# Side-chain chemistry at the interface of a nanobody and an OB-fold protein

A binder for this site must cover exposed aliphatic and aromatic side chains on a set of β-strands while accommodating the polar groups of the surrounding loops. The target is an OB-fold domain-containing protein from Alphaproteobacteria, and the binder is a nanobody. All structures and outcomes here are computed, and none is confirmed by experiment.

Target sequence: MTIHSLAGDAVEDAGEGSIRFVTGQCQACGNRAFPMPPICSNCQSTDIVRKPVEAAGTVYSLTEVHVGPAEWHRPVRLAYVDLPDGLRVFGHWRGSVGIGTRVRARMGEVGKDAAGTHFTTYVFEPAEASDA

Starting nanobody: EVQLQASGGGLVQAGGSLRLSCAASRSLSSFILMGWYRQAPGKQRELVASITIDGVTEYPDSVKGRFAISRDNAENTVYLQMNSLKPEDTAVYYCNTLDFGFREFWGQGTQVTVSS

The two are predicted to dock like this:
């Protein structure tokens, strides 16, 4: 079974199945971004420092997309999630998730191609029940 | 590789309108989501409009009812119609697309300046 992570260097392992998002902060202008970019979108500086953050936040918006290539599990569930530090991040979502739900990301399968390669990336799920 | 070319910015008086264009080097059908962001000096970049491949749109409250995102699949172009412009809308506007693998592609910015 072949597995391909779509997240690449945008995530890092935080132990026990947890992940962090690898964000960037521009040292010249203070601009923040996820994933960490090689060049600042605001001032074009290359002086960007790596800022890993917990992959957890609050759902800002949700949608489902029913159109697309057969390789992707459909519907493709899109969430826009607010991180505590002010960044807003796109990701997949699963489970009982609505606007305002506290969520945490884990790696999960989001598609499979005709050659049998499974695609994985970060997927937001409700935070653990002990937090409810 | 995806190239996005944003244009249509400029100077406009408060209450006026502008239409921004974002031409893509690839069919829009390759993107699950297309959108417009803006960044004013000293502020974080913020989403101002998005549209899914299914045509579902979203807007933050700050622009809802004033801005409208649309697309022309034949021209591989995404539009942002901005009406009832306010000085607070002054920013550099960027178009952005997200493919089905959730890779993001960004255009160069176009300056919008709204005078009082």
């Amino acid at each position: 079974m072949t597995i391909h992570s779509l997240a690449g260097d945008a995530v890092e392992d935080a132990g026990e199945g947890s992940i962090r998002f690898v964000t960037g902060q521009c040292q010249a202008c203070g601009n923040r971004a996820f994933p960490m970019p090689p060049i600042c979108s605001n001032c074009q500086s290359t002086d960007i420092v790596r800022k890993p953050v917990e992959a957890a936040g609050t759902v800002y918006s949700l949608t489902e997309v029913h159109v697309g290539p057969a390789e992707w599990h459909r519907p493709v569930r899109l969430a826009y999630v607010d991180l505590p530090d002010g960044l807003r991040v796109f990701g997949h979502w699963r489970g009982s998730v609505g606007i305002g739900t506290r969520v945490r990301a884990r790696m999960g399968e989001v598609g499979k191609d005709a050659a049998g390669t499974h695609f994985t990336t970060y997927v937001f799920e409700p935070a653990e029940a002990s937090d409810a | 590789e995806v190239q996005l070319q944003a244009s249509g910015g400029g100077l406009v008086q408060a209450g006026g309108s502008l239409r921004l264009s974002c031409a893509a080097s690839r069919s829009l059908s390759s993107f699950i989501l297309m959108g417009w962001y803006r960044q004013a000096p000293g502020k974080q970049r913020e989403l101002v409009a998005s549209i899914t491949i299914d045509g579902v749109t979203e807007y933050p409250d700050s622009v809802k009812g004033r801005f409208a995102i649309s697309r022309d699949n034949a021209e591989n172009t995404v539009y942002l119609q901005m009406n009832s412009l306010k000085p607070e809308d002054t920013a550099v506007y960027y178009c952005n697309t997200l493919d089905f693998g959730f890779r993001e592609f960004w255009g160069q910015g176009t300056q919008v300046t709204v005078s009082s």

Numbering is sequential along each chain and follows no antibody scheme. Initially, the binder's CDR1 and CDR2 loops meet around target Val65, CDR3 reaches target Trp72 and Phe90, and the framework touches target Asn31, Ser41 and Tyr80. Each step edits the running best nanobody and is compared with it.

## 1. Glu58Asn and Leu98Ile

In the prediction, Glu58Asn with Leu98Ile appears to be neutral for binding. In CDR2, asparagine keeps the hydrogen bond that glutamate makes to target Ser61, suggesting that this bond needs no charge. In CDR3, isoleucine rests against target Phe90 as leucine does. Binder Asp54 loses contact with target Val67, and the starting design remains the running best.

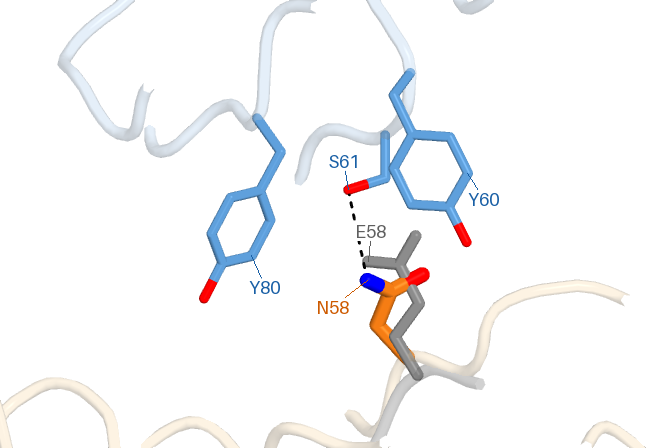
Glu58Asn beside target Tyr60, Ser61 and Tyr80, with the old side chain gray, the new one orange and target residues blue. In every panel, a dashed line is a polar contact in that particular model; the text follows the consensus of the predictions, so the two can differ.

## 2. Glu58Met

The predicted outcome of Glu58Met for engagement of the target is a loss. Methionine trades the hydrogen bond to target Ser61 for packing against target Tyr80. Hydrogen bonds from binder Tyr37 to target Tyr80 and from binder Gln44 to the target Arg32 backbone also disappear, as does contact between binder Phe102 and target Val76. In this setting, the new packing seems insufficient compensation, and the edit is dropped.

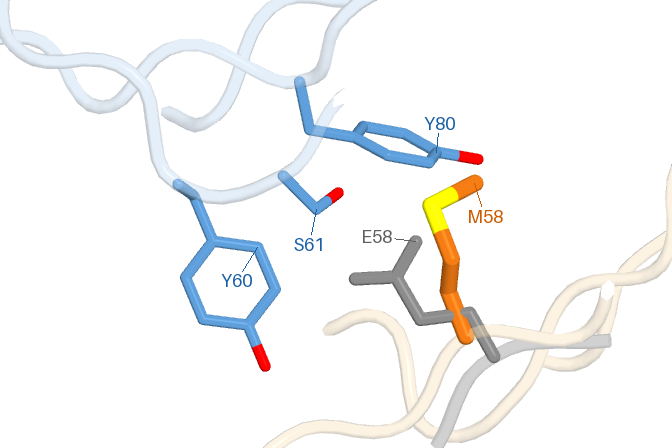
Glu58Met with target Tyr60, Ser61 and Tyr80.

## 3. Asp54Phe and Phe102Met

With Asp54Phe and Phe102Met, the modelled affinity of the binder falls sharply. Beforehand, Asp54 in CDR2 touches target Val65 and Val67 and hydrogen-bonds to the His66 backbone, while Phe102 in CDR3 lies against target Val76, Leu78, Gly91 and His92. The variant cannot be placed reliably, so its contacts are unknown. Losing either the polar bond or the ring could be responsible, and neither edit is kept.

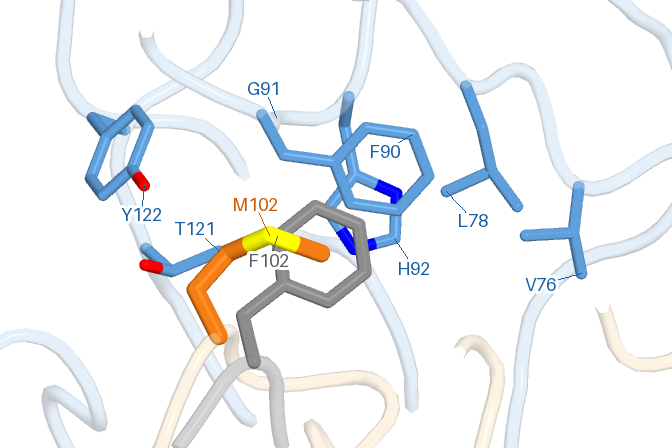
Phe102Met among target Val76, Leu78, Phe90 and His92.

## 4. Asp54Arg, Glu58Ile, Phe100Tyr and Phe102Ile

As computed, Asp54Arg, Glu58Ile, Phe100Tyr and Phe102Ile together appear to compromise binding severely. They remove two hydrogen-bonding carboxylates from CDR2 and alter two CDR3 rings, including Phe100, which normally covers target Gly68, Pro69 and Trp72. No dependable arrangement emerges, and the cost cannot be assigned to any one edit. All are discarded.

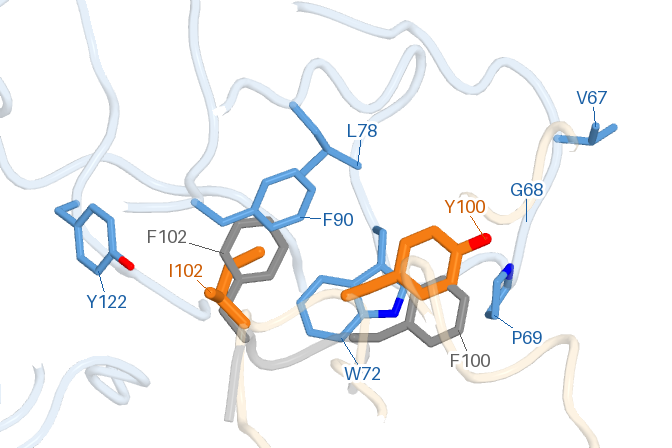
Phe100Tyr and Phe102Ile near target Pro69, Trp72, Leu78 and Phe90.

## 5. Thr52Asn, Ile53Leu, Leu98Arg and Glu104Asp

The expected outcome of Thr52Asn, Ile53Leu, Leu98Arg and Glu104Asp is a large loss of engagement. In the running best, binder Thr52, Ile53 and Leu98 meet target Val65, Val67 and Phe90 respectively, while binder Glu104 only grazes the surface. Bringing a charged arginine into nonpolar packing is a plausible liability, but the variant's placement is too uncertain to show this. The set is not retained.

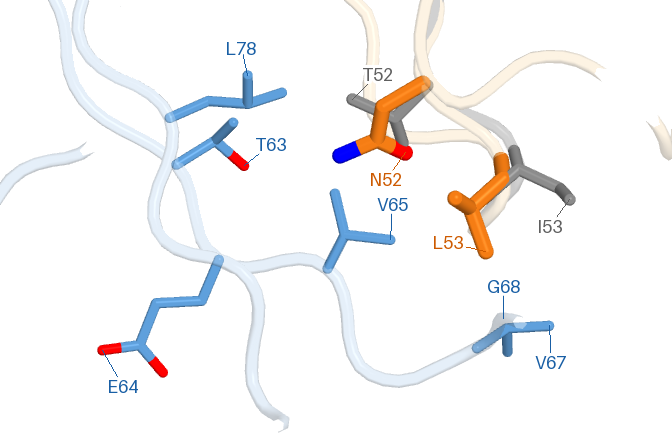
Thr52Asn and Ile53Leu, laid onto the earlier design's pose, near target Thr63, Val65 and Val67.

## 6. Leu98Lys and Phe100Leu

With Leu98Lys and Phe100Leu, predicted affinity falls steeply. Lysine introduces a charge where leucine meets target Phe90, and the other edit removes the flat ring lying against target Pro69 and Trp72. Either could disrupt CDR3 packing, although there are no trustworthy new contacts to distinguish them. The running best is unchanged.

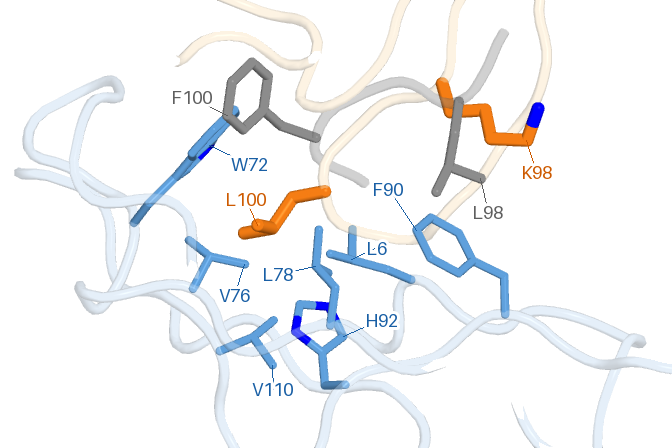
Leu98Lys and Phe100Leu with target Trp72, Leu78 and Phe90.

## 7. Leu33Ile

In the model, Leu33Ile appears to weaken binding greatly. Leu33, in CDR1, contacts target Phe90, whereas the variant finds no convincing position on the target. Isoleucine has the same size but branches closer to the backbone, so the difficulty may be one of shape among its present neighbours. The edit is set aside.

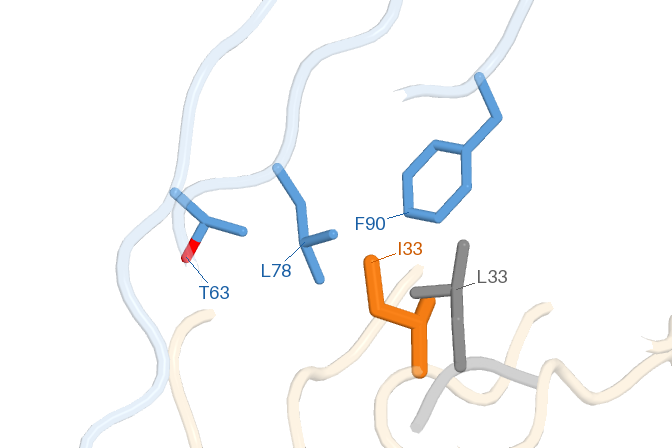
Leu33Ile near target Thr63, Leu78 and Phe90.

## 8. Phe102Leu

The computed outcome of Phe102Leu is a loss of engagement. Leucine retains contact with target Leu78, Gly91 and His92 and adds Phe90, but no longer reaches Val76. The hydrogen bond from binder Tyr37 to target Tyr80 also disappears. Hydrophobicity alone thus seems insufficient here, with the broader ring probably spanning the patch better. The binder keeps Phe102.

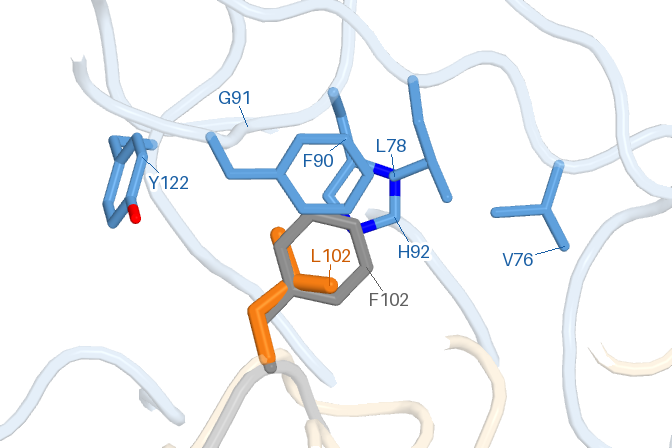
Phe102Leu among target Val76, Leu78, Phe90 and His92.

## 9. Leu98Phe

With Leu98Phe, the predicted affinity of the binder for the target rises. The partner is still target Phe90, now met by a larger, aromatic surface that plausibly fits it more fully. Binder Leu33, Ile53 and Glu58 gain packing against target Tyr80, Val65 and Tyr60 respectively.

These gains apparently outweigh the loss of hydrogen bonds from binder Arg45 and Glu58 to target Ser41 and Ser61, and of contact between binder Asp54 and target Val67. This variant becomes the running best.

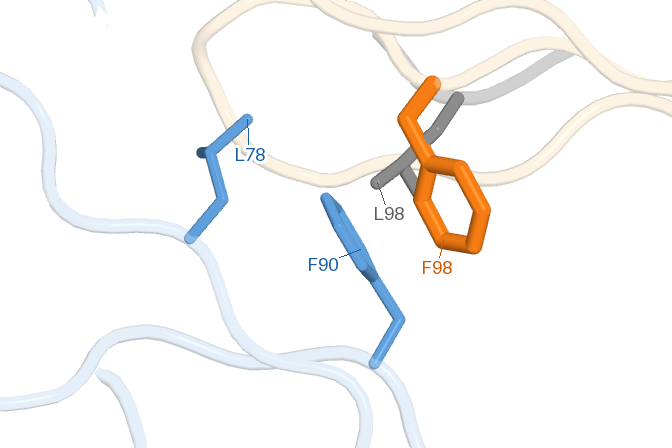
Leu98Phe beside target Leu78 and Phe90.

## 10. Gly101Ala

As modelled, Gly101Ala appears to be neutral for binding. Glycine at this CDR3 position only brushes target Leu6 and Trp72, whereas the added methyl group packs against both. Binder Ile53 also gains contact with target Val67. The contacts do not explain why this extra packing brings no clear benefit, and the edit is not adopted at this step.

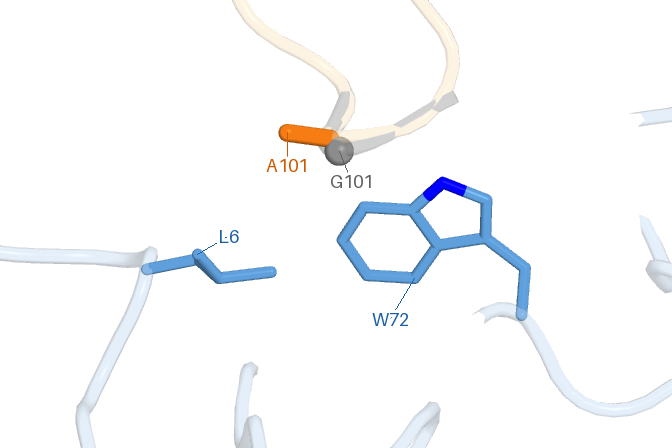
Gly101Ala with target Leu6 and Trp72.

## 11. Leu33Ile and Gly101Ala

The predicted outcome of Leu33Ile with Gly101Ala is an improvement in engagement. Binder Ile33 keeps leucine's partners, target Tyr80 and Phe90, and binder Ala101 again meets target Leu6 and Trp72. Binder Ile53 gains target Val67, while binder Tyr37 loses its hydrogen bond to target Tyr80 and binder Glu58 its packing against target Tyr60. Both edits are carried forward.

Since alanine alone is neutral, isoleucine appears to help in its presence, despite the large loss in step 7. The binder now carries Phe98 and Ala101, and either or both may let the branched side chain fit.

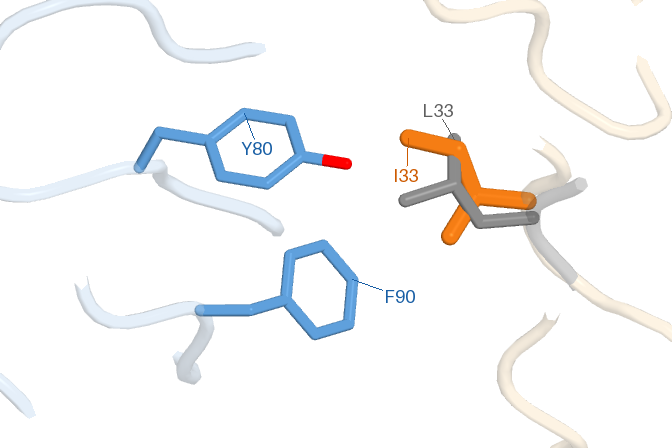
Leu33Ile beside target Tyr80 and Phe90.

## 12. Asp54Glu, Val56Ser, Glu58Met and Glu104Gln

With Asp54Glu, Val56Ser, Glu58Met and Glu104Gln, computed affinity rises. Binder Asp54 touches target Val65 and bonds to the His66 backbone. Glutamate, one methylene longer, keeps these contacts, adds packing against target His66 and Val67, and also bonds to the Val67 backbone. Binder position 58 shifts from target Ser61 to the rings of Tyr60 and Tyr80. Binder positions 56 and 104 remain peripheral, the former near target Thr63 and the latter near target Phe34 and Pro35.

Methionine may be more acceptable than in step 2 because the hydrogen bond to target Ser61 is already gone. No edit can be credited individually, and all four enter the running best.

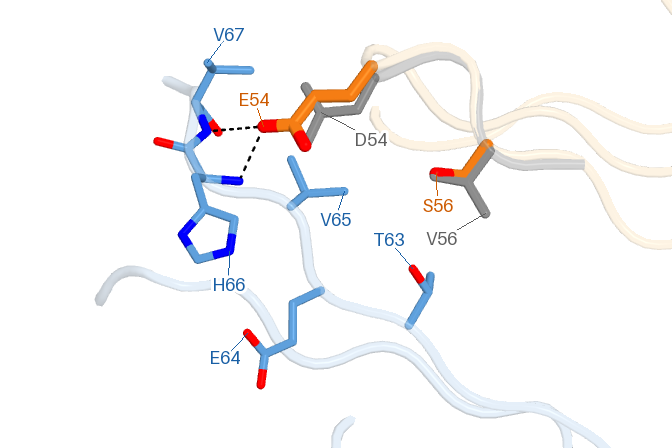
Asp54Glu and Val56Ser along target Thr63, Val65, His66 and Val67.

## 13. Glu54Met

In the prediction, Glu54Met appears to leave binding about the same. Methionine preserves packing against target Val65 and His66 but gives up the Val67 contact and the backbone hydrogen bonds. Those bonds therefore seem dispensable when a flexible, unbranched chain still covers the surface. The running best retains glutamate.

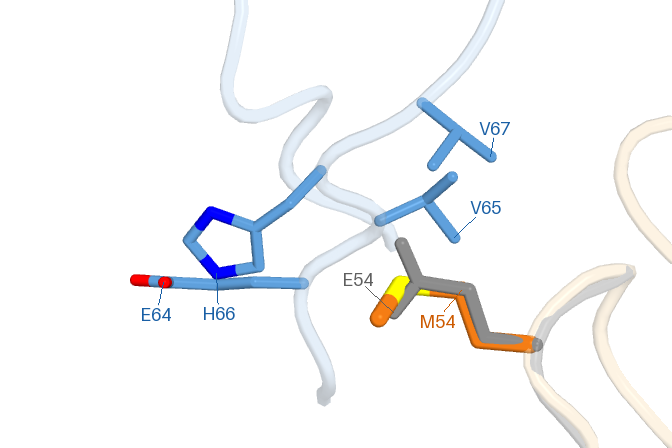
Glu54Met near target Val65, His66 and Val67.

## 14. Glu54Trp and Tyr59Arg

The modelled outcome of Glu54Trp with Tyr59Arg is a large loss of engagement. A rigid indole replaces the flexible chain lying along target Val65 to Val67, and arginine replaces a CDR2 tyrosine that scarcely reaches target Tyr60. Excess bulk is a reasonable suspicion, but the complex is too uncertain to interpret and the new charge may also matter. Both edits are dropped.

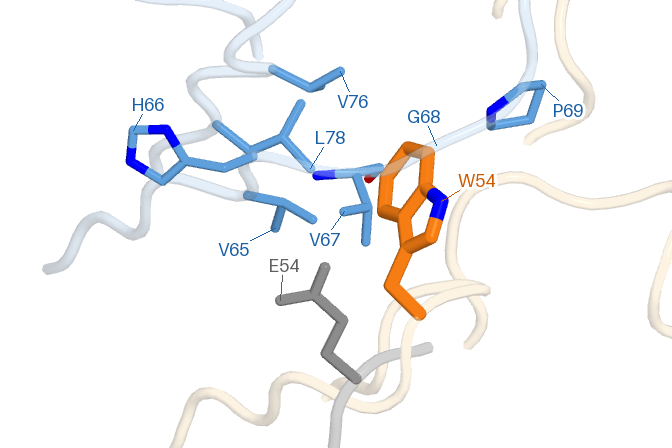
Glu54Trp with target Val65, His66, Val67 and Pro69.

## 15. Thr52Leu and Phe102Lys

With Thr52Leu and Phe102Lys, expected affinity falls sharply. In the running best, binder Thr52 touches target Val65, and binder Phe102 covers target Val76, Leu78 and Phe90 to His92. Burying lysine's charge in that largely nonpolar patch would probably be costly, although the larger leucine could contribute. The variant has no reliable binding geometry and is discarded.

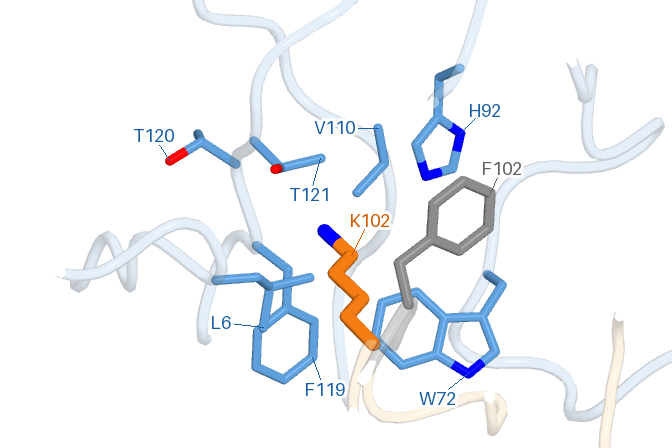
Phe102Lys, laid onto the earlier design's pose, near target Leu6, Trp72 and His92.

## 16. Thr52Ile, Glu54Arg, Phe98His and Phe102Tyr

As computed, Thr52Ile, Glu54Arg, Phe98His and Phe102Tyr together appear to compromise binding severely. Two binder rings that contact target Phe90 become more polar, while CDR2 loses a hydroxyl and reverses a charge beside target Val65. Retaining aromatic rings does not preserve the modelled interface in this combination, but without a credible placement the causes stay unresolved. None of the edits is kept.

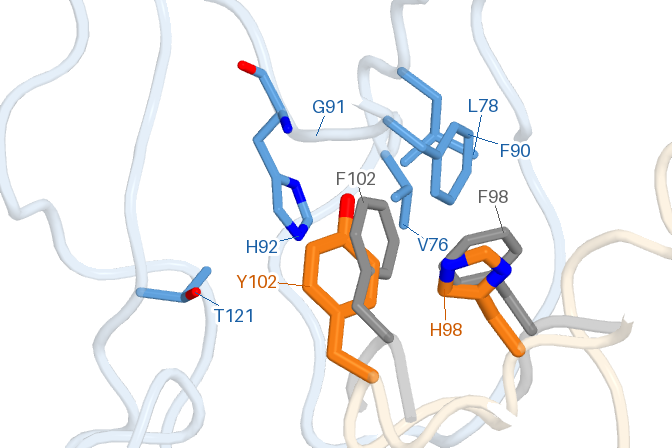
Phe98His and Phe102Tyr among target Val76, Leu78, Phe90 and His92.

## 17. Ile32Leu and Tyr59Met

The predicted outcome of Ile32Leu with Tyr59Met is essentially no change in engagement. In CDR1, leucine covers target Val65, Val76 and Leu78 just as isoleucine does, and binder position 59 stays marginal to target Tyr60. Binder Met58 exchanges target Tyr60 for Ser61 and Thr63, while binder Ile33 and Ala101 lose target Tyr80 and Leu6 respectively. These shifts appear tolerable, but the running best stands.

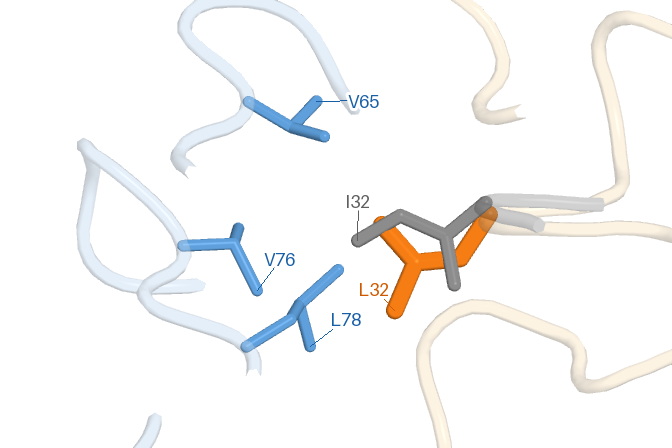
Ile32Leu beside target Val65, Val76 and Leu78.

## 18. Phe100Asp

With Phe100Asp, modelled affinity falls steeply. The phenylalanine ring lies along target Val67, Gly68, Pro69 and Trp72, and its replacement leaves the binder without a well-defined position. A short carboxylate presumably covers little of this nonpolar loop surface and is costly to remove from water. The loss belongs to this edit alone, and the binder keeps Phe100.

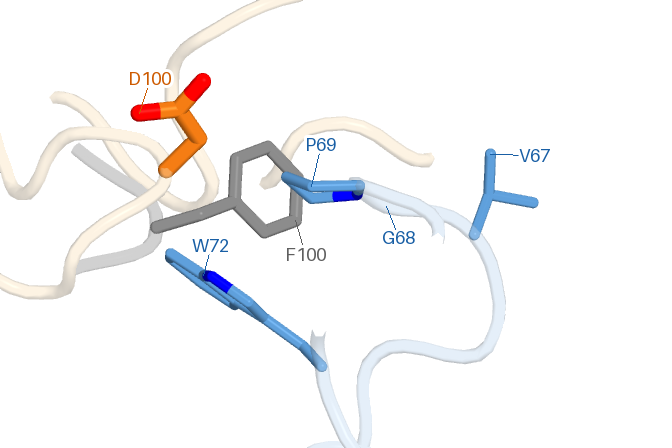
Phe100Asp with target Val67, Gly68, Pro69 and Trp72.

## The resulting design and what the target favors

The overall best is the design from step 12, predicted to bind far better than the starting nanobody. It carries Leu33Ile, Asp54Glu, Val56Ser, Glu58Met, Leu98Phe, Gly101Ala and Glu104Gln.

Final nanobody: EVQLQASGGGLVQAGGSLRLSCAASRSLSSFIIMGWYRQAPGKQRELVASITIEGSTMYPDSVKGRFAISRDNAENTVYLQMNSLKPEDTAVYYCNTFDFAFRQFWGQGTQVTVSS

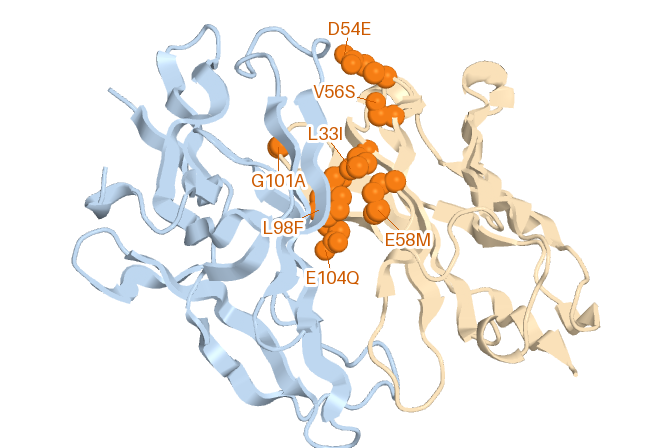
The final complex, with the target pale blue, the binder pale orange and side chains that differ from the start as orange spheres.

The predictions favor a CDR3 built on phenylalanines: binder Phe98 against target Phe90, binder Phe100 along the target loop from Val67 to Trp72, and binder Phe102 over target Val76, Leu78 and His92. Each has support from a single-edit comparison. CDR1 supplies aliphatic packing, with isoleucine or leucine at position 32, while Ile33 is favored only in the designs that also carry Phe98 and Ala101.

In CDR2, the favored design keeps Thr52 and Ile53 against target Val65 and accepts a flexible glutamate or methionine at binder position 54. Binder Met58 can cover target Tyr60 and Tyr80, although it is unfavorable alone in the starting design. Framework Gln39, Gln44 and Ser50 provide hydrogen bonds around this core.

The predictions argue against replacing binder Phe100 with a small acid or Phe102 with a smaller aliphatic chain. Less firmly, because those edits come in combinations, they disfavor positive charge at binder positions 54, 98 and 102, bulky rings at 54, and more polar rings in CDR3.